# Fitting a helical minibinder to a nuclear transport factor 2 family protein

The starting design is a 65-residue minibinder with four helices, and its target is a bacterial protein of the nuclear transport factor 2 family.

Target sequence: MPKSIEQTITELADREAIRELPQRYCDCVWQGDVEGIVKLFADDGEFTVVGNKREVTNKGHAELLKTYKAGLANLTPRPYIHNHVIELKGDGRATGRCYVELRDASDNLKWLGTGYYNDEYVKVGDAWKFKSRRAQMAHMEPKLATGTTDLQERK

Starting binder: GYTYAELVEMAYNADDDEEAKRLAREVIRAIARDGGDTSKRSRRGLSQMFRVLTASEIEEVEASQ

Predicted structure:
């Protein structure tokens, strides 16, 4: 069944607003704007760090503020995002996957690593927000990115 | 006894979740005893404990110091 014109316009607007969320997040990181990052989350929004052995989830703006302050306290990461895949789910909900690479401004923009986010989005009033953002860092440095390591340098 | 760096690595890599949390709390206590050290090493250690403890769990340990 073909979609109505109104449905198509609504879906395009929703996709554009959702696409901009990770962009605004990255911009806030570049600007050191921790409060700006937190405002992109719903009031009960969650940020999960997916680690090697376990996951840690912080929920709500107060918890998120503490997490992002700590994360930016001793690094100047410069994220670049790519390949944002978005699925609208209806009822003001959507999911996405957004790939990221990080450079270190405090070290001549050297490559820090790459990863991706598995996101859930929710429409709150007229605005789309992160409901949940799960961060999976796949590789942290060129040596780690090769997986060999560290390599095996015999030093 | 274990050094600060050893505790950080042990907490991050522990297979048992409750042991990981116990070790992470020891790291937080060590940082607090050093006056909440603003050194890059201490901030990096604290940042890594957010991979083991929630913000509330870290705050609870800090408040008990």
């Amino acid at each position: 069944m073909p979609k109505s014109i109104e449905q198509t316009i609504t879906e395009l607007a929703d996709r554009e607003a959702i696409r901009e969320l990770p962009q605004r997040y990255c911009d806030c990181v570049w600007q050191g704007d921790v409060e700006g990052i937190v405002k992109l989350f719903a009031d009960d929004g969650e940020f999960t760090v997916v680690g090697n052995k376990r996951e840690v989830t912080n929920k709500g703006h107060a918890e998120l503020l503490k997490t992002y302050k700590a994360g930016l306290a001793n690094l100047t990461p410069r994220p670049y995002i790519h390949n944002h895949v978005i699925e609208l789910k209806g009822d003001g909900r959507a999911t996405g996957r957004c790939y990221v690479e990080l450079r270190d401004a405090s070290d001549n923009l050297k490559w820090l690593g790459t990863g991706y986010y598995n996101d859930e989005y929710v429409k709150v009033g007229d605005a789309w927000k992160f409901k949940s953002r799960r961060a999976q860092m796949a590789h942290m440095e060129p040596k780690l990115a090769t997986g060999t390591t560290d390599l095996q340098e015999r030093k | 006894g274990y050094t600060y760096a050893e505790l950080v690595e042990m907490a991050y890599n522990a297979d048992d979740d409750e042991e990981a949390k116990r070790l992470a709390r020891e790291v937080i206590r060590a940082i607090a005893r050093d006056g909440g050290d603003t050194s890059k090493r201490s901030r990096r250690g604290l940042s890594q404990m957010f991979r083991v403890l929630t913000a509330s769990e870290i705050e609870e340990v800090e408040a008990s110091q």

The junction of the binder's first two helices sits against a basic target loop. Binder D15 and D17 form salt bridges with target K53 and R54, the backbones of binder Y12 and A14 hydrogen-bond to R54, and binder A20 rests against it. Along helix 3, binder R43 meets target N74, F50 lies on target T67 and A70, and R51 touches target V49. In helix 4, binder A55, S56 and E59 engage target N58, E63 and K66.

Every structure and outcome here is a computer prediction, with no laboratory measurement behind it. Each variant is built from and compared with the reference, the best design so far.

## 1. A14F

A14F is predicted to weaken binding and is dropped. Binder A14, in a loop, hydrogen-bonds through its backbone to target R54. The variant has no reliable pose, but a phenyl ring may crowd this close approach.

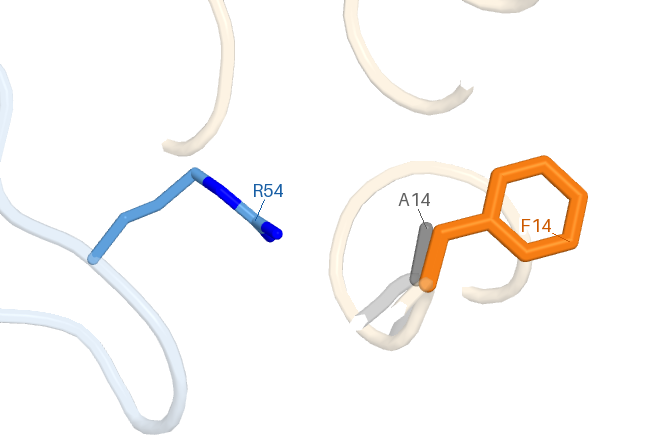
A14F overlaid on the reference pose beside target R54, with the old side chain gray, the new one orange and target residues blue. Each close-up shows one of several predicted models, with close polar atoms joined by dashes; a bond that most other predictions lack is treated as absent in the text.

## 2. A20W

A20W is predicted to be very harmful and is discarded. The methyl of binder A20, in helix 2, lies against target R54. Tryptophan can stack on arginine, but probably lacks room here, and the binder can no longer be placed with confidence.

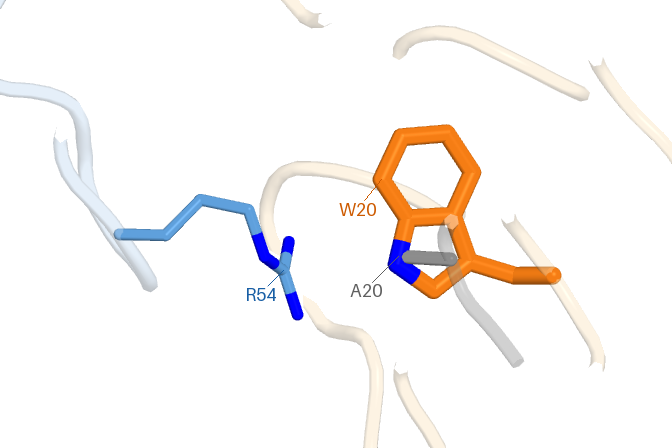
A20W overlaid on the reference pose beside target R54.

## 3. N13K, D15E and R43L

Together, N13K, D15E and R43L are predicted to weaken binding, so none is kept. In the reference, binder N13 grazes target K53, D15 pairs with it, and R43 contacts target N74. The new pose is uncertain. Charge repulsion near K53 or a misplaced carboxylate could contribute, but the changes cannot be separated.

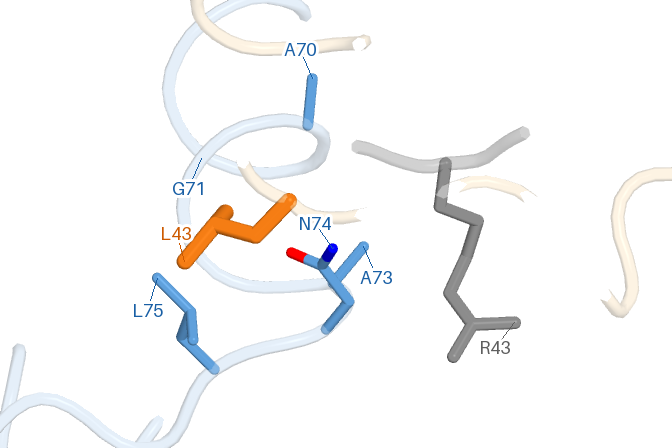
R43L overlaid on the reference pose near target A70, G71, N74 and L75.

## 4. S47A

S47A is predicted to strengthen binding and becomes the reference. Binder S47, in helix 3, has no lasting target contact, whereas alanine brushes target A70. The pose shifts, bringing binder Q48 against target G147. Alanine favors helices and has no hydroxyl to bury, either of which may help.

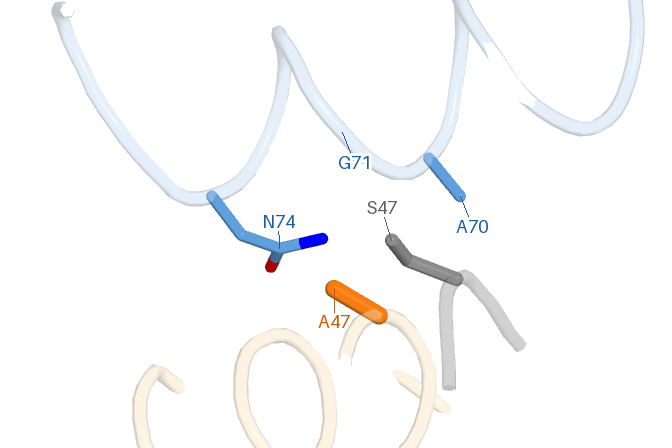
S47A near target A70, G71 and N74.

## 5. R41E

R41E is predicted to be harmless but no improvement, and the reference stands. Neither side chain holds a steady target contact from helix 3. As the pose shifts, binder Y12 gains hydrogen bonds to the backbone of target N52 and K53, while binder Q48 leaves target G147. These effects may offset each other.

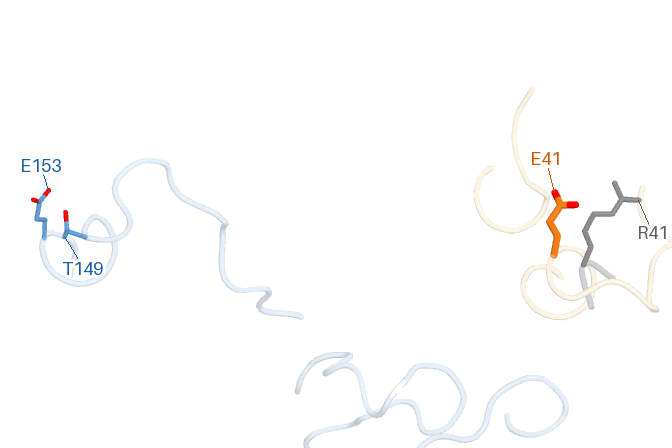
R41E near target T149 and E153.

## 6. N13I

With N13I, predicted binding weakens sharply, so asparagine stays. Both side chains only skim target K53 from helix 1. The binder moves, gaining contacts that include a salt bridge from its R44 to target D104, while its A55 loses target E63. These contacts do not explain so large a setback.

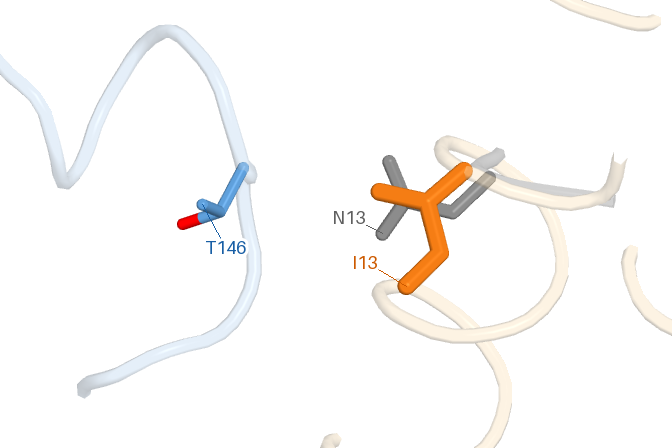
N13I near target T146.

## 7. R43K, F50W and L53M

The combination R43K, F50W and L53M is predicted to be very harmful and is rejected. Binder K43 retains target N74 and adds a backbone hydrogen bond, while position 53 still scarcely reaches target V56. Binder F50 covers target K66, T67 and A70, but W50 meets target F47, T67 and G71 in a shifted pose. The larger ring may displace helix 3, though its effect is not isolated.

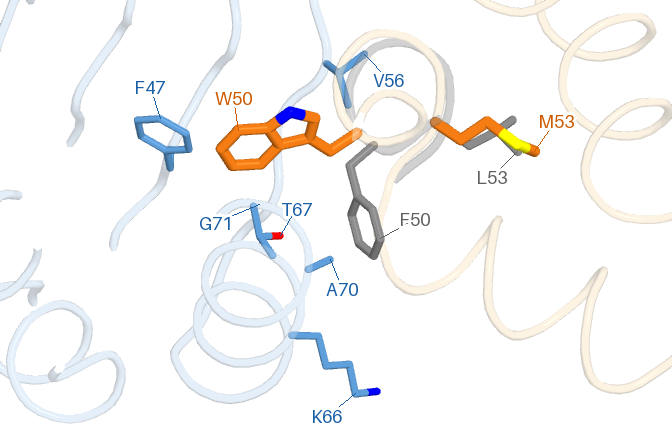
F50W and L53M among target F47, V56, K66, T67, A70 and G71.

## 8. K40R, R43Y and V52S

K40R, R43Y and V52S, all in helix 3, are predicted to weaken binding greatly and are abandoned. In the reference, binder K40 has no steady partner, R43 lies against target N74, and V52 lightly touches target R54 and V56. With no dependable pose for the variant, the cause remains unclear.

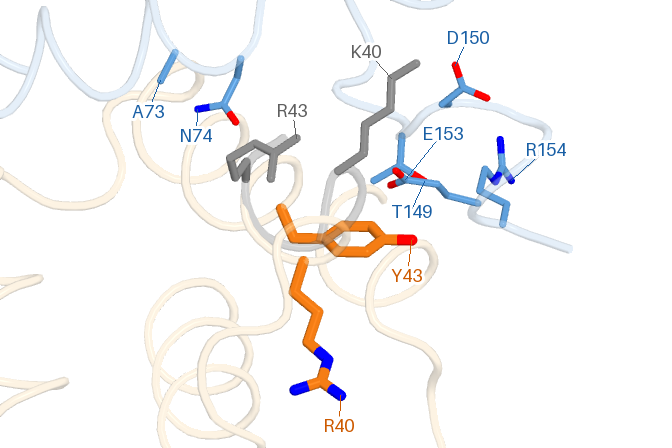
R43Y and K40R overlaid on the reference pose near target A73, N74, D150 and R154.

## 9. A55G

A55G is predicted to be very harmful, so alanine remains. Binder A55, in helix 4, hydrogen-bonds through its backbone to target N58 and nestles against target E63 and K66. Glycine removes the methyl and frees the backbone, which plausibly explains why the variant finds no convincing pose.

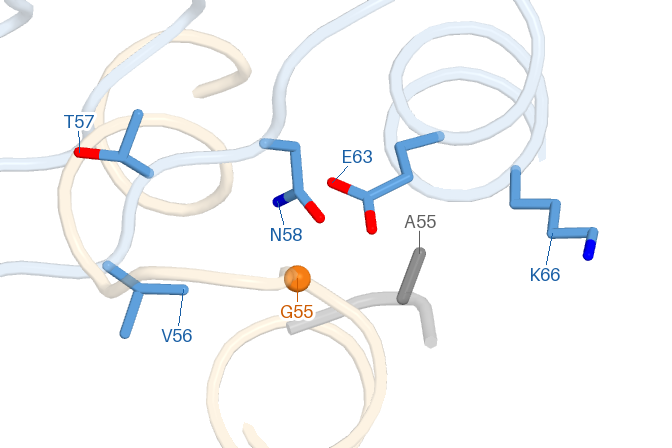
A55G overlaid on the reference pose near target N58, E63 and K66.

## 10. R51F

R51F is predicted to strengthen binding and joins S47A in the reference. Binder R51 touches only target V49, whereas phenylalanine spreads across target V49, V50 and G51. A flat, nonpolar ring seems well matched to this valine and glycine surface. The pose also shifts: binder Y12 trades its hydrogen bond with target R54 for one with N52, and binder Q48 and A55 leave target G147 and E63, respectively.

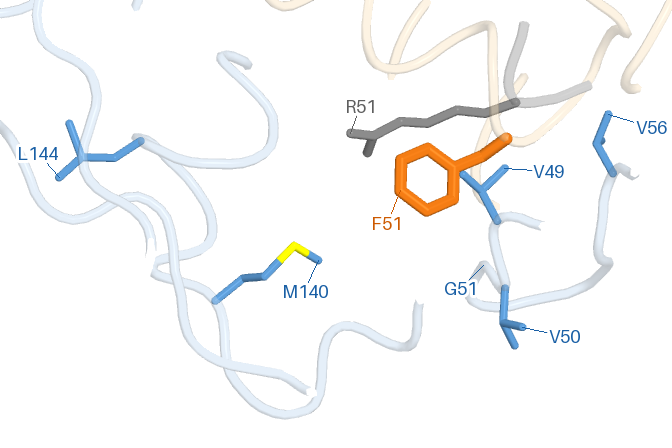
R51F beside target V49, V50 and G51.

## 11. A14W, F50L and L53I

A14W with F50L and L53I is predicted to be very harmful and is not retained. The reference has binder A14 bonded to target R54, F50 on target T67 and A70, and L53 just reaching target V56. The variant's placement is unreliable. Bulk at position 14 is a suspect, given A14F, but the other changes may share the blame.

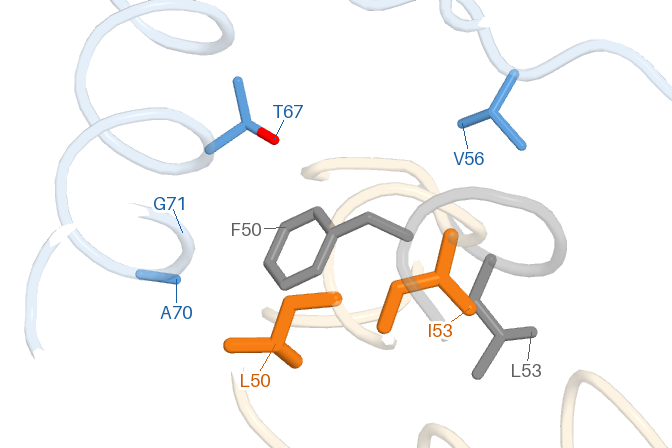
F50L and L53I near target V56, T67, A70 and G71.

## 12. Y4K, K40L and F51R

Y4K, K40L and F51R together are predicted to weaken binding substantially, and the reference stays. Binder position 4 loses its contact with target L151 and R154, position 40 still touches target D107 but forfeits its salt bridge, and position 51 loses target V50. Binder D34 and R41 also release target R154. Undoing R51F probably accounts for part of the decline.

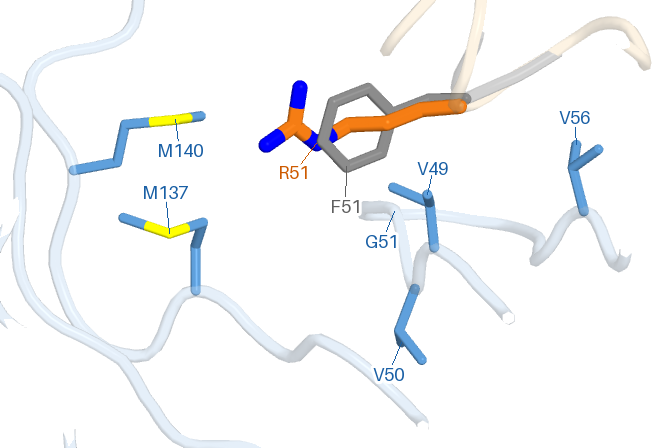
F51R beside target V49, V50 and G51.

## 13. R44K

R44K is predicted to leave binding about the same and is not adopted. Lysine preserves the salt bridges from binder R44, in helix 3, to target D104 and D107, and leans on target L75 and L144 instead of G147. Positive charge appears to matter more here than the shape carrying it.

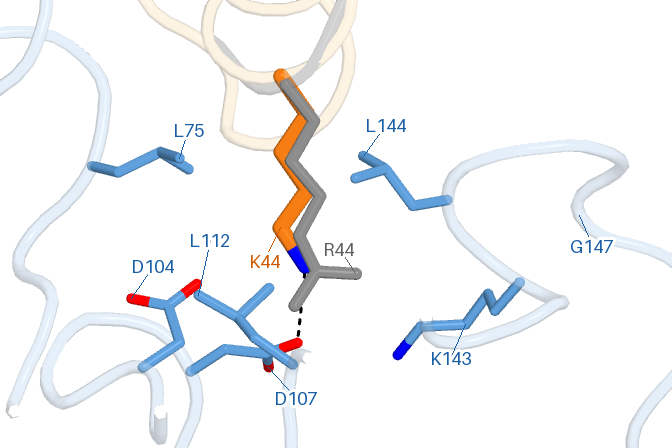
R44K among target L75, D104, D107, L144 and G147.

## 14. K40L, R41E and F50M

K40L, R41E and F50M are jointly predicted to be helpful, and all enter the reference. Binder L40 touches target D107 without the lysine's salt bridge. Binder R41 lies along the target's tail from D150 to R154, whereas E41 meets target G147. Binder M50 keeps target T67 and exchanges A70 for G71, perhaps because a flexible chain follows the helix surface better. No single change earns the credit: R41E alone was neutral earlier, and the others are never tested alone.

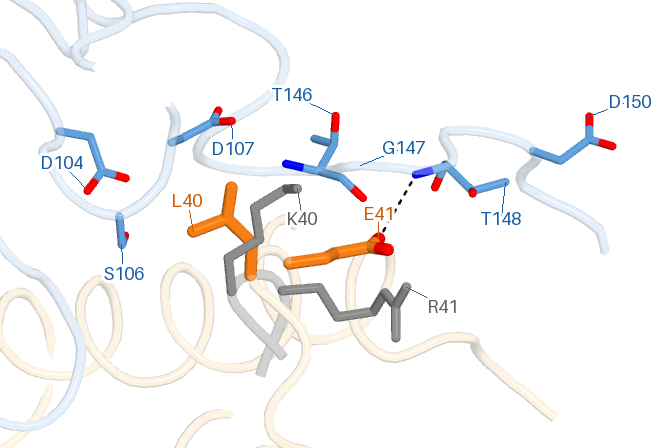
R41E and K40L near target D104, D107, G147 and D150.

## 15. F51L

F51L is predicted to weaken binding, so phenylalanine stays. Leucine keeps target V49 but loses V50 and G51, and binder S56 loses its hydrogen bond to target K66. New backbone hydrogen bonds from binder A11 and Y12 to target R54 do not compensate. Since arginine also falls short, the ring's breadth seems to matter beyond nonpolar character alone.

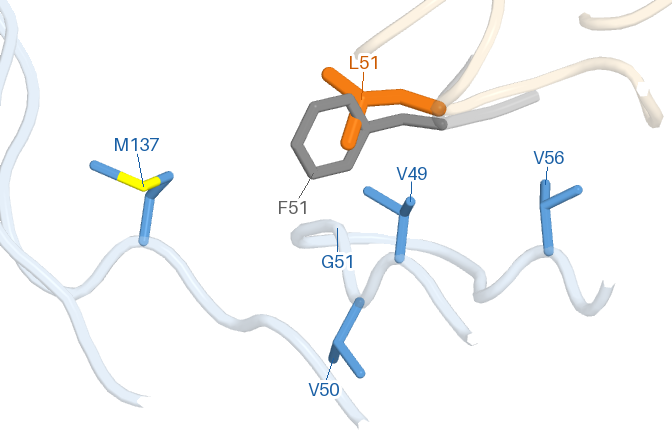
F51L beside target V49, V50 and G51.

## 16. Q48L

Q48L is predicted to be harmless, with no gain, and is left out. Binder Q48, in helix 3, rests on target A145, while leucine only grazes target M140 and A145. It probably buries too little surface to help.

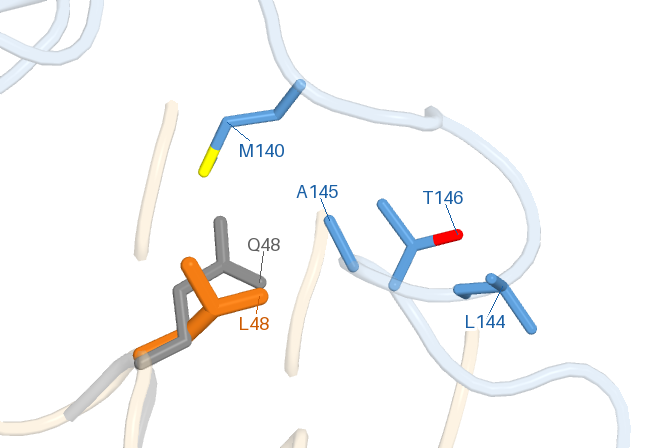
Q48L near target M140, L144, A145 and T146.

## 17. L40F, F51L and A55I

L40F, F51L and A55I are predicted to be very harmful together and are discarded. In the reference, these positions contact target D107, V49 to G51, and N58, K66 and T67, respectively. None keeps a steady contact in the shifted pose, and binder R44 loses its salt bridges. F51L is already unfavorable alone, and isoleucine may overfill the space at position 55.

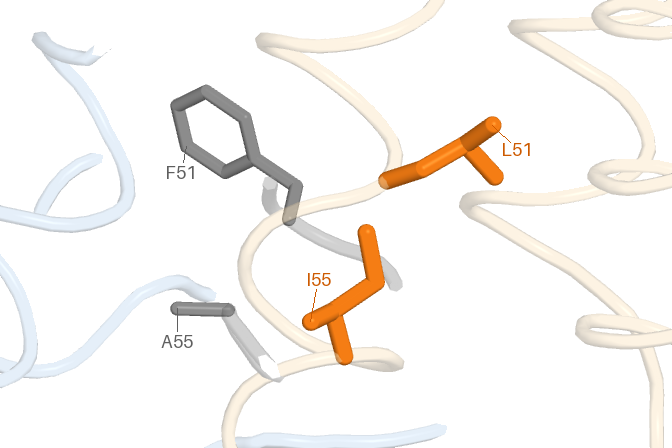
A55I and F51L, with the old binder overlaid on the new pose and no target residue near enough to draw.

## 18. A5Q

A5Q is predicted to make little difference and is not kept. Binder A5, in helix 1, sits against target T146, whereas glutamine merely brushes target K143, and binder R44 loses target L144. These contacts appear to contribute little.

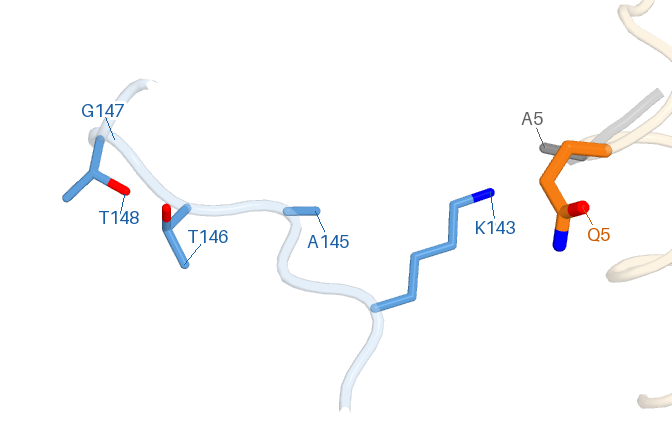
A5Q near target K143, A145 and T146.

## The final design and what the target favors

The best design is variant 14, which carries K40L, R41E, S47A, F50M and R51F. It is predicted to bind much more strongly than the start, with a confidently modelled interface.

Final binder: GYTYAELVEMAYNADDDEEAKRLAREVIRAIARDGGDTSLESRRGLAQMMFVLTASEIEEVEASQ

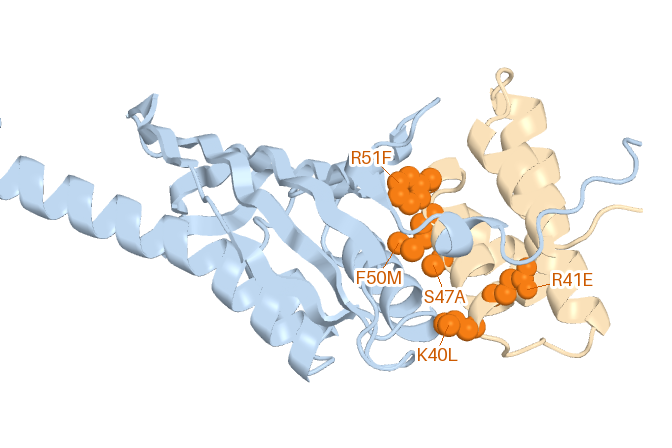
The final complex, with the target pale blue, the binder pale orange and the side chains that differ from the start as orange spheres.

The predictions favor a largely nonpolar face on binder helix 3: phenylalanine at 51 across target V49 to G51, and alanine at 47 against target L75. Methionine at 50, on target T67 and G71, is supported only in combination with L40 and E41.

Charged and polar contacts flank this face. Binder position 44 suits arginine or lysine opposite target D104 and D107. The final model also pairs binder D15, D17 and E59 with target K53, R54 and K66, respectively, and binder N13 with target N52. Positions 5 and 48 tolerate the replacements tried without gain.

The predictions favor keeping alanine at binder positions 14, 20 and 55, and avoiding aromatic bulk at 14 and 20, glycine at 55, isoleucine at 13, and leucine or arginine at 51.